# Antibody recognition of a lotus polygalacturonase inhibitor-like protein

The target was a polygalacturonase inhibitor-like protein from Nelumbo nucifera.

Target sequence: MLSGKIPKSFGHLNCEELYLSSNKLTGDASILLRENATMTSMILSWNRLDYDLSKIKFAKNLAFLDLSHNRIRRSIPKQITELDNLQLGYNLLCGMIPFGGKVQQLGARSFVHNLCLRGAPLPDCN

Starting antibody Fv, numbered sequentially along each chain: VH: QVQLVESGGGLVKPGGSLRLSCAASGFTLSDKEMNWVRQAPGKGLEWVGRIPTLGGIDTTDHAAPVKGRFAISRDDSENTLYLQMNSLKTEDTAVYYCTTVAFVGIFNWYEYFDVWGQGTMVTVSS VL: DIQMTQSPSSLSASVGDRVTITCRAGQSVENDLNWYQQKPGKAPKLLIYAASKLQSGVPSRFSGSGSGTDFTLTISSLQREDFATYYCQQLLYLASFGGGTKVEIK

Predicted starting complex, target first:
């Protein structure tokens, strides 16, 4: 069971897939998202990550990202349109879902259970 | 043994208040999303509201008929979920269940209501 | 607030009958659709999750199908212990249940 903030040294991990789901990790995952050029898949679901997603630029090789079931805040950056798959459900996100790439093909389940997300693939406002 | 036990039901007059308890054993309640479901005599199941896992802002969701009148909370030290019911109406008469949500799978999570209590009866009558 | 319409509201059947119950969602719930069985005086019991996945310990005579807005629960050969009320539930959004289908002995 891992806890605390993600160490800065993890930004230099040389692996293709990172699985840190179901831990007690806190704070900012941006070091993993920005500095790791080799990772294609990151599964960080079911933690206590709490940061502003709107400022993040994803590593160019990242294709699959699961940040579901955390405390991630604010808006979704347009760079998610570069991902093949994304899970952001069960967070504290708000605003328009970016249009483009594969985003509208992900299904509503990638975005549900947030504060105030709107736009496809979510249905019109209820 | 994983178990939920509801209590606190009874007879109350319209306009009154009542607090239901749901005691959990065999697991840590704050690690689970918890829901309240009610069933009026001879009627179907009706979702009442939910409280997310510990680790975020205290956000709860409620069904429209009870919004603003009912509040969900938990006490981690007592491993107990609560439903505070205010401004009770005759249509609130029901058996009230608490339940956990199980999440299964990897990357494409599926959920269902897993552990249920036996229910506690609330009767709102003048 | 996703409206779930369940049909029929009740039916009468004999042991050995094939029983079909339908559930329609007011908007797509993808495959996030569950089926529960409830006997009098008891809490509901999960039968099927994700539209078609059979829960452990549930007899294989139960099956589910569908996606999007239209779903079906089938009992291939009704047994005496299957006389109960059945509910569909979506959980893609905030939870909602269908109105229930009471299966009674003929």
């Amino acid at each position: 069971m891992l806890s605390g903030k993600i160490p800065k040294s993890f930004g230099h991990l040389n692996c293709e897939e990172l699985y840190l789901s179901s831990n007690k990790l806190t704070g900012d995952a941006s070091i993993l998202l920005r500095e790791n050029a080799t990772m294609t898949s990151m599964i960080l679901s079911w933690n206590r990550l709490d940061y502003d997603l709107s400022k993040i630029k994803f590593a160019k090789n990242l294709a699959f990202l699961d940040l579901s079931h955390n405390r991630i805040r604010r808006s979704i950056p347009k760079q998610i349109t570069e991902l093949d798959n994304l899970q952001l459900g069960y967070n504290l996100l708000c605003g328009m879902i970016p249009f483009g790439g594969k985003v509208q093909q992900l299904g509503a389940r990638s975005f549900v259970h947030n504060l105030c997300l709107r736009g496809a693939p979510l249905p019109d406002c209820n | 043994q994983v178990q939920l036990v509801e209590s606190g039901g009874g007879l109350v007059k319209p306009g009154g208040s009542l607090r239901l308890s749901c005691a959990a054993s065999g697991f840590t309640l704050s690690d689970k999303e918890m829901n309240w479901v009610r069933q009026a005599p001879g009627k179907g199941l009706e979702w009442v509201g939910r409280i997310p896992t510990l680790g975020g802002i205290d956000t709860t969701d409620h069904a429209a008929p009870v919004k603003g009148r009912f509040a969900i909370s938990r006490d981690d030290s007592e491993n107990t979920l609560y439903l505070q019911m205010n401004s009770l109406k005759t249509e609130d008469t029901a058996v009230y269940y608490c339940t956990t949500v199980a999440f299964v799978g990897i990357f494409n999570w599926y959920e269902y209501f897993d552990v249920w209590g036996q229910g506690t009866m609330v009767t709102v009558s003048s | 607030d996703i409206q779930m319409t369940q049909s029929p509201s009740s039916l009468s059947a004999s042991v050995g009958d094939r029983v079909t119950i339908t559930c329609r969602a007011g908007q797509s719930v993808e495959n996030d659709l569950n089926w529960y069985q409830q006997k009098p005086g008891k809490a509901p019991k999960l039968l099927i999750y994700a539209a078609s996945k059979l829960q452990s310990g549930v007899p294989s005579r139960f099956s589910g199908s569908g996606s999007g807005t239209d779903f079906t629960l089938t009992i291939s050969s009704l047994q005496r212990e299957d006389f109960a009320t059945y509910y569909c539930q979506q959980l893609l959004y905030l939870a909602s249940f269908g109105g229930g289908t009471k299966v009674e002995i003929k």

All structures and binding effects described here, however plausible, were computed rather than measured.

## Variant 1

The first variant had valine in place of heavy Ile57, methionine in place of heavy Trp109 and tyrosine in place of light Glu30. The isoleucine had rested on target Leu92. The tryptophan had lain against target Trp46, its backbone hydrogen-bonded to target Arg109. The glutamate had met target Gly107 and Ala108, bonding to the latter's backbone.

The modelled interaction got much weaker, and the starting design remained the running best. The antibody shifted, keeping both hydrogen bonds but losing the packing on target Leu92, Trp46 and Gly107. Methionine leaned on target Arg109 instead, apparently too little compensation.

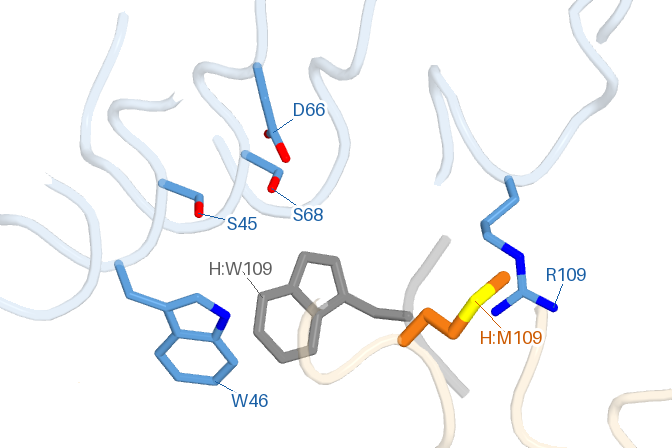
Methionine (orange) in place of heavy Trp109 (gray), near target Trp46 and Arg109 (blue). In every panel, a dashed line is a polar contact in that particular model; some don't hold up in repeat predictions, and the text doesn't count them.

## Variant 2

Tyrosine stood in place of light Gln27 and light Leu92, and lysine in place of light Glu30. The glutamine had touched target Pro123, and the glutamate Gly107 and Ala108. The leucine, in CDR-L3, had nestled against target Ala108, Arg109 and Val112, with a backbone hydrogen bond to His113.

This was a far poorer predicted binder, with no reliable docking arrangement. Lysine may have been repelled by target Arg109, or tyrosine may have crowded the leucine's site.

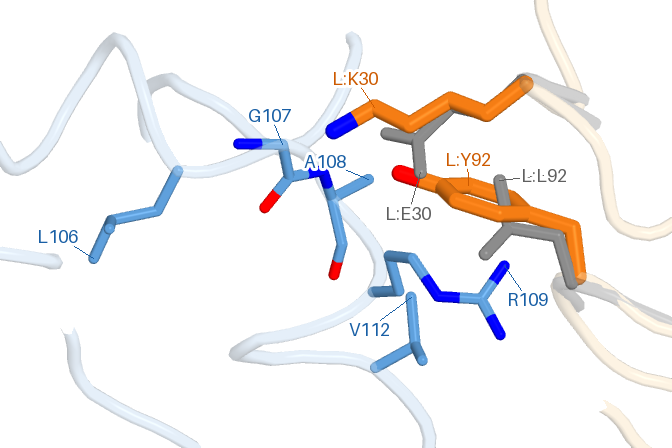
Tyrosine in place of light Leu92 and lysine in place of light Glu30, overlaid on the earlier pose near target Ala108, Arg109 and Val112.

## Variant 3

Tryptophan went in place of heavy Phe107, which had packed against target Ile43. It came with tyrosine in place of light Glu30 and valine in place of light Leu92, both neighbors of target Ala108.

Predicted binding fell sharply, and the complex could not be modelled with confidence. Valine kept the leucine's hydrophobic character but not its reach, although either new ring could also have been responsible.

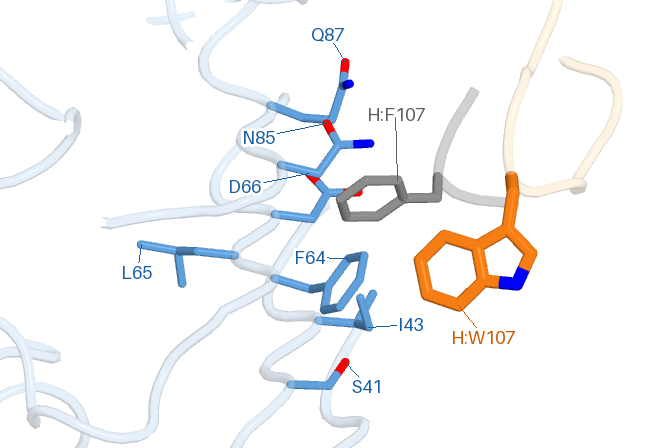
Tryptophan in place of heavy Phe107, overlaid on the earlier pose near target Ile43 and Phe64.

## Variant 4

The mutations were aspartate in place of heavy Gly55, glutamine in place of heavy Trp109 and lysine in place of light Leu92. The glycine's backbone had bonded to target Arg71, the tryptophan had covered target Trp46, and the leucine had adjoined target Arg109 and Val112.

A much weaker modelled interaction resulted, without a dependable pose. Exchanging two hydrophobic side chains for polar ones, including a positive charge beside arginine, was a plausible cause.

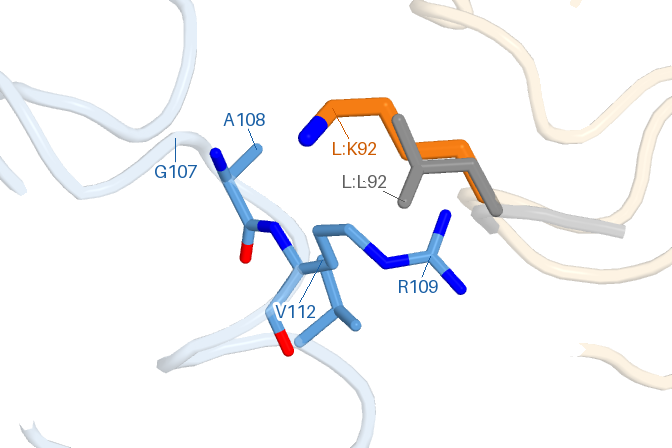
Lysine in place of light Leu92, overlaid on the earlier pose near target Arg109 and Val112.

## Variant 5

This variant carried serine in place of heavy Leu54, lysine in place of heavy Tyr110 and proline in place of light Leu92. The heavy leucine had made no lasting contact, whereas the other two had packed against target Arg109.

It proved a far poorer predicted binder, and its placement was uncertain. Lysine probably suited the arginine less than an aromatic ring did, and proline may have distorted the backbone that bonded to target His113.

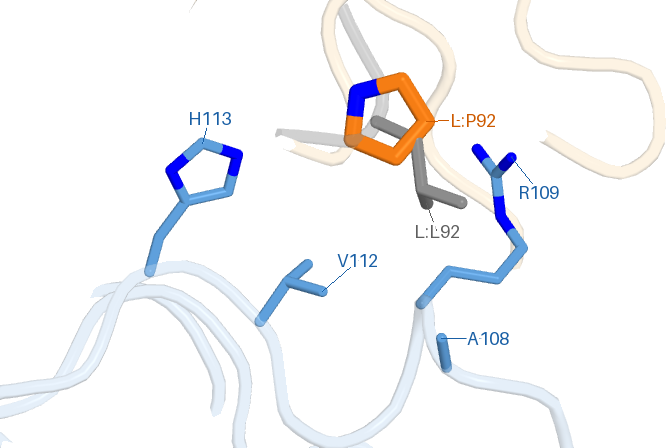
Proline in place of light Leu92, overlaid on the earlier pose near target Val112 and His113.

## Variant 6

Glutamate appeared in place of heavy Gly56 and light Leu94, which had only grazed target Arg71 and His113, respectively. Tyrosine went in place of light Leu92, beside target Ala108, Arg109 and Val112.

The modelled interaction weakened greatly, leaving no convincing complex. Tyrosine had now accompanied this result with two different sets of mutations, suggesting, without proving, that its ring fitted poorly.

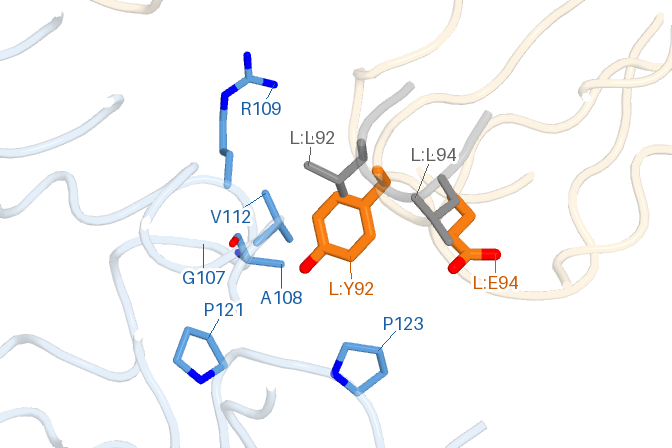
Tyrosine in place of light Leu92 and glutamate in place of light Leu94, overlaid on the earlier pose near target Val112 and Pro123.

## Variant 7

Here glutamine stood in place of heavy Glu33, tyrosine in place of heavy Trp109 and aspartate in place of light Asn31. The glutamate had brushed target Tyr90, and the asparagine target Arg109. The tryptophan had packed on target Trp46 and bonded through its backbone to Arg109.

The modelled interaction got stronger, and all three mutations passed into the new running best. Tyrosine kept the backbone bond and settled against target Gln87 and Arg109. Aspartate formed a salt bridge with that arginine, while glutamine remained peripheral. Offering the arginine both a ring and an opposite charge probably helped, though neither was tested alone.

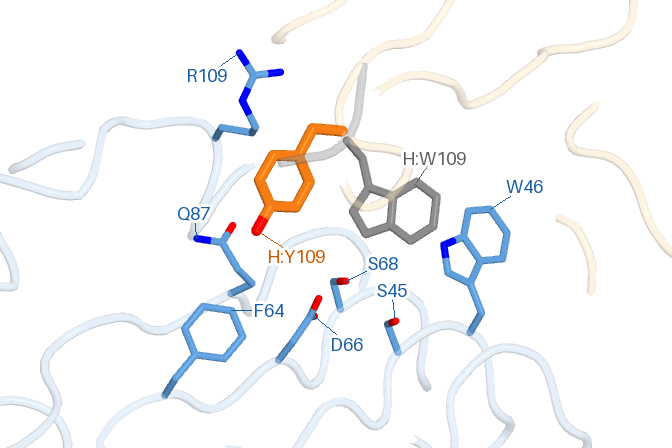
Tyrosine in place of heavy Trp109, near target Trp46, Gln87 and Arg109.

## Variant 8

Valine went in place of heavy Phe103, which had lain among target Trp46, His69 and Tyr90. Threonine went in place of light Leu92, next to target Arg109 and Val112, and aspartate in place of light Leu94, at the edge of target His113.

Against the new running best, this was a much poorer predicted binder, with no trustworthy pose. The loss of hydrophobic surface from CDR-L3 may have contributed, but could not be separated from the heavy-chain mutation.

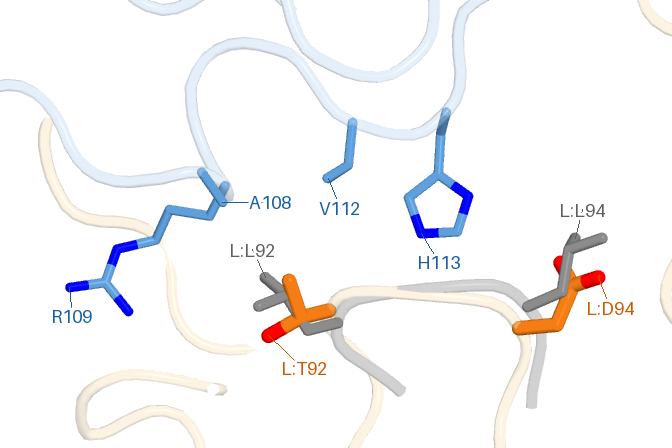
Threonine in place of light Leu92 and aspartate in place of light Leu94, near target Arg109, Val112 and His113.

## Variant 9

The variant had valine in place of heavy Tyr109, aspartate in place of light Glu30 and serine in place of light Leu91. The tyrosine had rested on target Gln87 and Arg109. The glutamate had touched target Gly107, bonded to the Ala108 backbone and paired with Arg109. The leucine had skimmed target His113.

The modelled interaction got weaker. Valine and aspartate scarcely reached the target, and serine stayed marginal. Heavy Asn108 gained a hydrogen bond to target Arg109, and light Leu92 gained packing on Ala108, but these apparently did not offset the shortened side chains. Keeping the negative charge had not preserved the salt bridge.

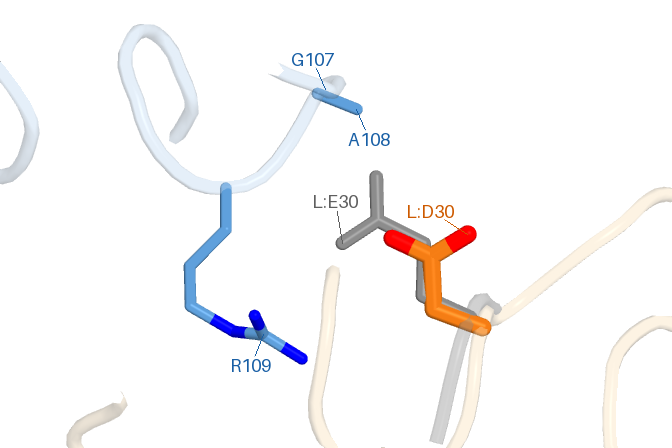
Aspartate in place of light Glu30, near target Gly107, Ala108 and Arg109.

## Variant 10

The heavy chain received serine in place of Arg50, valine in place of Leu54 and proline in place of Phe103. The arginine had packed against and hydrogen-bonded to target His113. The leucine's backbone had bonded to target Arg71, and the phenylalanine had contacted target Trp46, His69 and Tyr90.

A better predicted binder emerged and became the running best, with all three mutations retained. The pose shifted: serine had no steady partner, valine packed on target Arg71 and Leu92, and proline kept only Trp46. Heavy Asp31 gained a salt bridge to target Arg48, and heavy Asn108 gained hydrogen bonds to target Tyr19 and Ser21. Light Asp31 lost its salt bridge, and heavy Glu111 its bond to target Tyr90. The benefit seemed to come from reseating the antibody, with no single mutation clearly responsible.

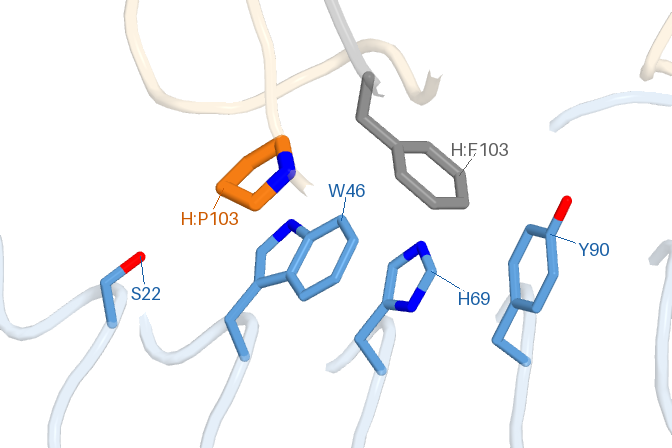
Proline in place of heavy Phe103, near target Trp46, His69 and Tyr90.

## Variant 11

Glutamate stood in place of heavy Asp31, the partner of target Arg48. Lysine stood in place of heavy Asn108, which had bonded to target Tyr19, Ser21 and Ser22 and, through its backbone, Trp46. Threonine stood in place of light Tyr93, which had covered target Val112 and Pro123 and made a backbone bond to His113.

Predicted binding dropped steeply, and no pose was well supported. Asparagine's compact amide both donates and accepts hydrogen bonds, a role that the long, donor-only lysine probably could not fill.

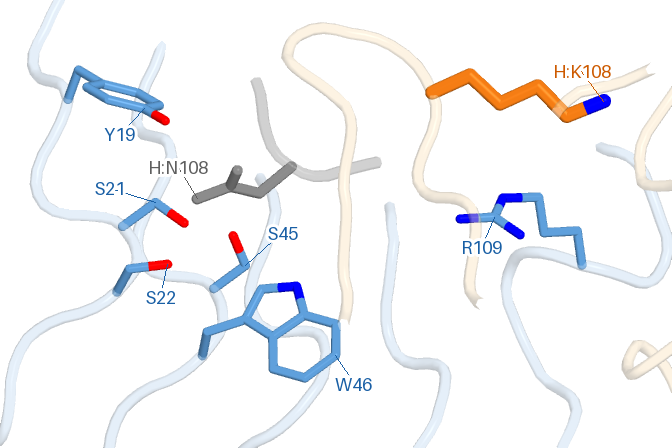
Lysine in place of heavy Asn108, overlaid on the earlier pose near target Tyr19, Ser21 and Ser22.

## Variant 12

The heavy chain took tyrosine in place of Asp31, valine in place of Pro103 and phenylalanine in place of Asn108. The old residues had engaged, in turn, target Arg48, target Trp46 and the hydroxyl-rich patch around target Ser21.

The result was a far poorer predicted binder that lacked a credible docking. Tyrosine could not form the salt bridge, nor phenylalanine the side-chain hydrogen bonds, and either loss might have mattered.

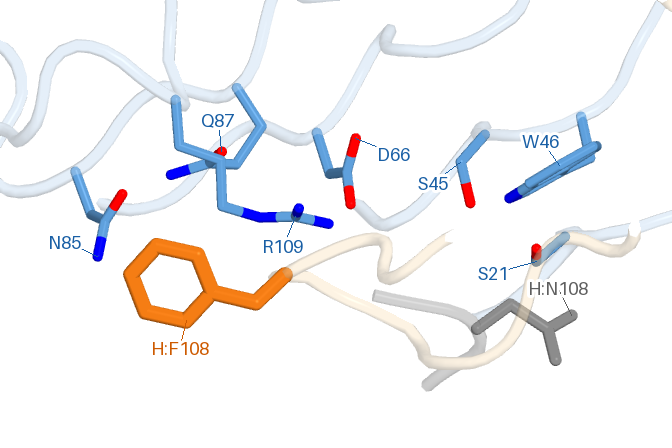
Phenylalanine in place of heavy Asn108, overlaid on the earlier pose near target Ser21 and Trp46.

## Variant 13

Aspartate went in place of heavy Glu111, isoleucine in place of light Asp32 and serine in place of light Leu92. Both acids had formed salt bridges with target Arg109. The glutamate had also lain along target Trp46, His69 and Tyr90, bonding to the histidine, while the leucine had covered target Ala108, Arg109 and Val112.

The modelled interaction became far weaker as the pose moved. Aspartate kept only the salt bridge, isoleucine merely packed on the arginine, and serine bonded to it backbone to backbone. Heavy Tyr110 and light Glu30 also lost their holds. Contact with the arginine seemed insufficient without the surrounding fit.

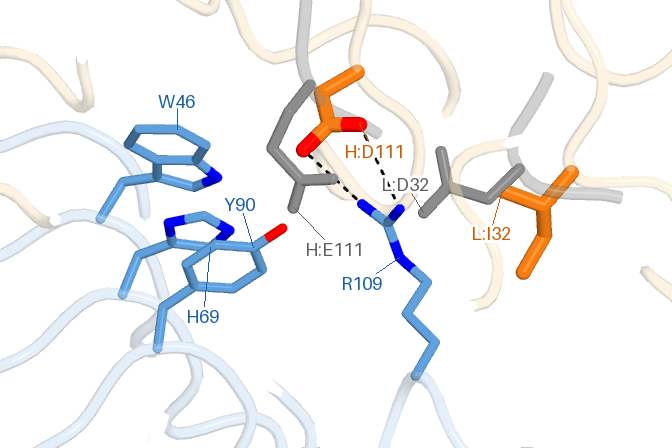
Aspartate in place of heavy Glu111 and isoleucine in place of light Asp32, near target His69, Tyr90 and Arg109.

## Variant 14

This variant combined tyrosine in place of heavy Asp31, serine in place of heavy Tyr110 and aspartate in place of light Tyr93. Their predecessors had contacted target Arg48, target Arg109, and target Val112 and Pro123, respectively.

It was a much poorer predicted binder, and its position remained unresolved. Removing a salt bridge and two packing rings together probably left too little support.

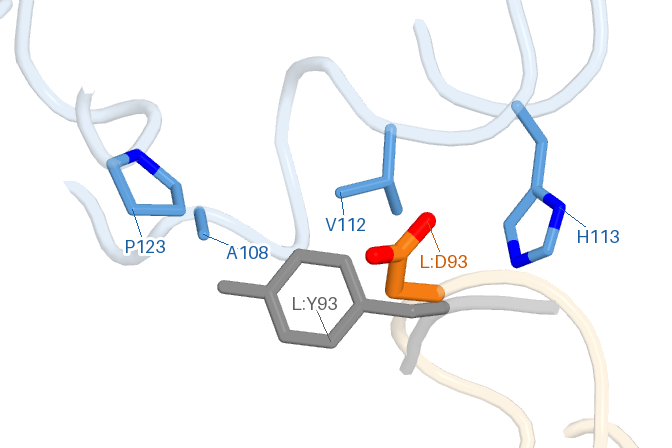
Aspartate in place of light Tyr93, overlaid on the earlier pose near target Val112 and Pro123.

## Variant 15

Isoleucine appeared in place of heavy Val54, which had packed on target Arg71 and Leu92. Arginine appeared in place of heavy Asn108, bonded to target Tyr19, Ser21, Ser22 and Trp46, and asparagine in place of light Asp32, paired with target Arg109.

The modelled interaction got much weaker. Isoleucine retained only target Arg71, and arginine only Ser22. Asparagine found no stable partner, and heavy Glu111 also lost its salt bridge to target Arg109. Because asparagine resembles aspartate in shape, charge was probably what held that contact.

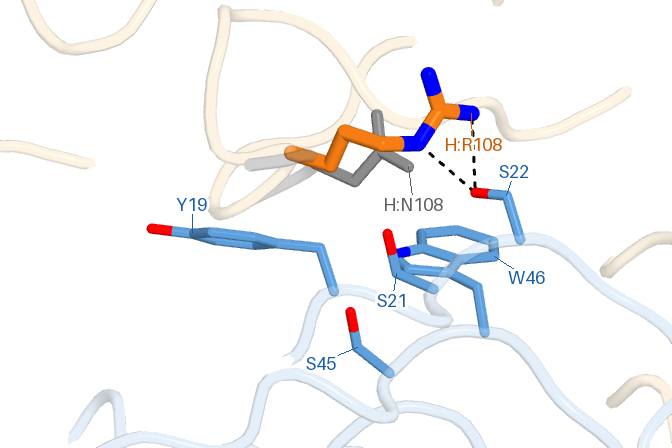
Arginine in place of heavy Asn108, near target Tyr19, Ser21 and Ser22.

## Variant 16

Glutamine went in place of heavy Thr53, on the fringe of target Arg71. Histidine went in place of both light Asp32, the partner of target Arg109, and light Tyr93, which had rested on target Val112 and Pro123.

Predicted binding was far weaker, with no settled arrangement. Histidine lacked the aspartate's negative charge and was smaller and more polar than tyrosine, so both contacts may have suffered.

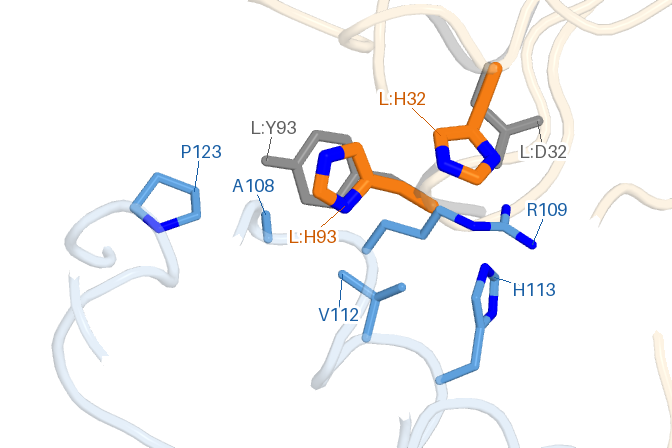
Histidine in place of light Tyr93 and light Asp32, overlaid on the earlier pose near target Arg109, Val112 and Pro123.

## What the predictions favored

Variant 10 was the best overall, a far better predicted binder than the start, with a confidently modelled interface. It carried heavy Gln33, Ser50, Val54, Pro103 and Tyr109, and light Asp31.

Final sequence: VH: QVQLVESGGGLVKPGGSLRLSCAASGFTLSDKQMNWVRQAPGKGLEWVGSIPTVGGIDTTDHAAPVKGRFAISRDDSENTLYLQMNSLKTEDTAVYYCTTVAPVGIFNYYEYFDVWGQGTMVTVSS VL: DIQMTQSPSSLSASVGDRVTITCRAGQSVEDDLNWYQQKPGKAPKLLIYAASKLQSGVPSRFSGSGSGTDFTLTISSLQREDFATYYCQQLLYLASFGGGTKVEIK

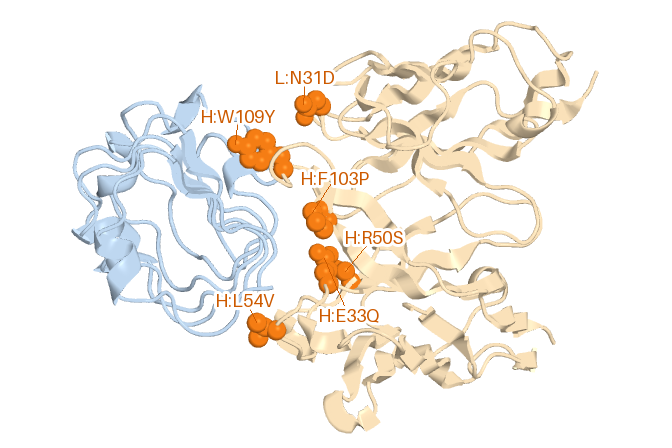
The final complex, with the target pale blue, the antibody pale orange and side chains differing from the start as orange spheres.

The predictions favored surrounding target Arg109, on its helix, with acids and rings. Light Asp32 and heavy Glu111 supplied the salt bridges, the glutamate also reaching target Trp46, His69 and Tyr90. Heavy Tyr110 supplied packing, and heavy Tyr109 a backbone bond. Nearby, the target suited a full-length glutamate at light 30 and hydrophobic cover from light Leu92 and Tyr93, whose backbones bonded to target His113. Every variant that replaced either of those two fared much worse, although always with other mutations present.

Elsewhere, the favored partners were a small amide at heavy 108 for target Tyr19, Ser21 and Ser22, and aspartate at heavy 31 for target Arg48. Compact hydrophobic residues served at heavy 54 and 103, proline rather than valine at the latter, with heavy Phe107 against target Tyr19 and Ile43.

The predictions argued against positive charge near target Arg109, shortening or neutralizing the acids around it, bulk at heavy 108, and stripping hydrophobic side chains from CDR-L3.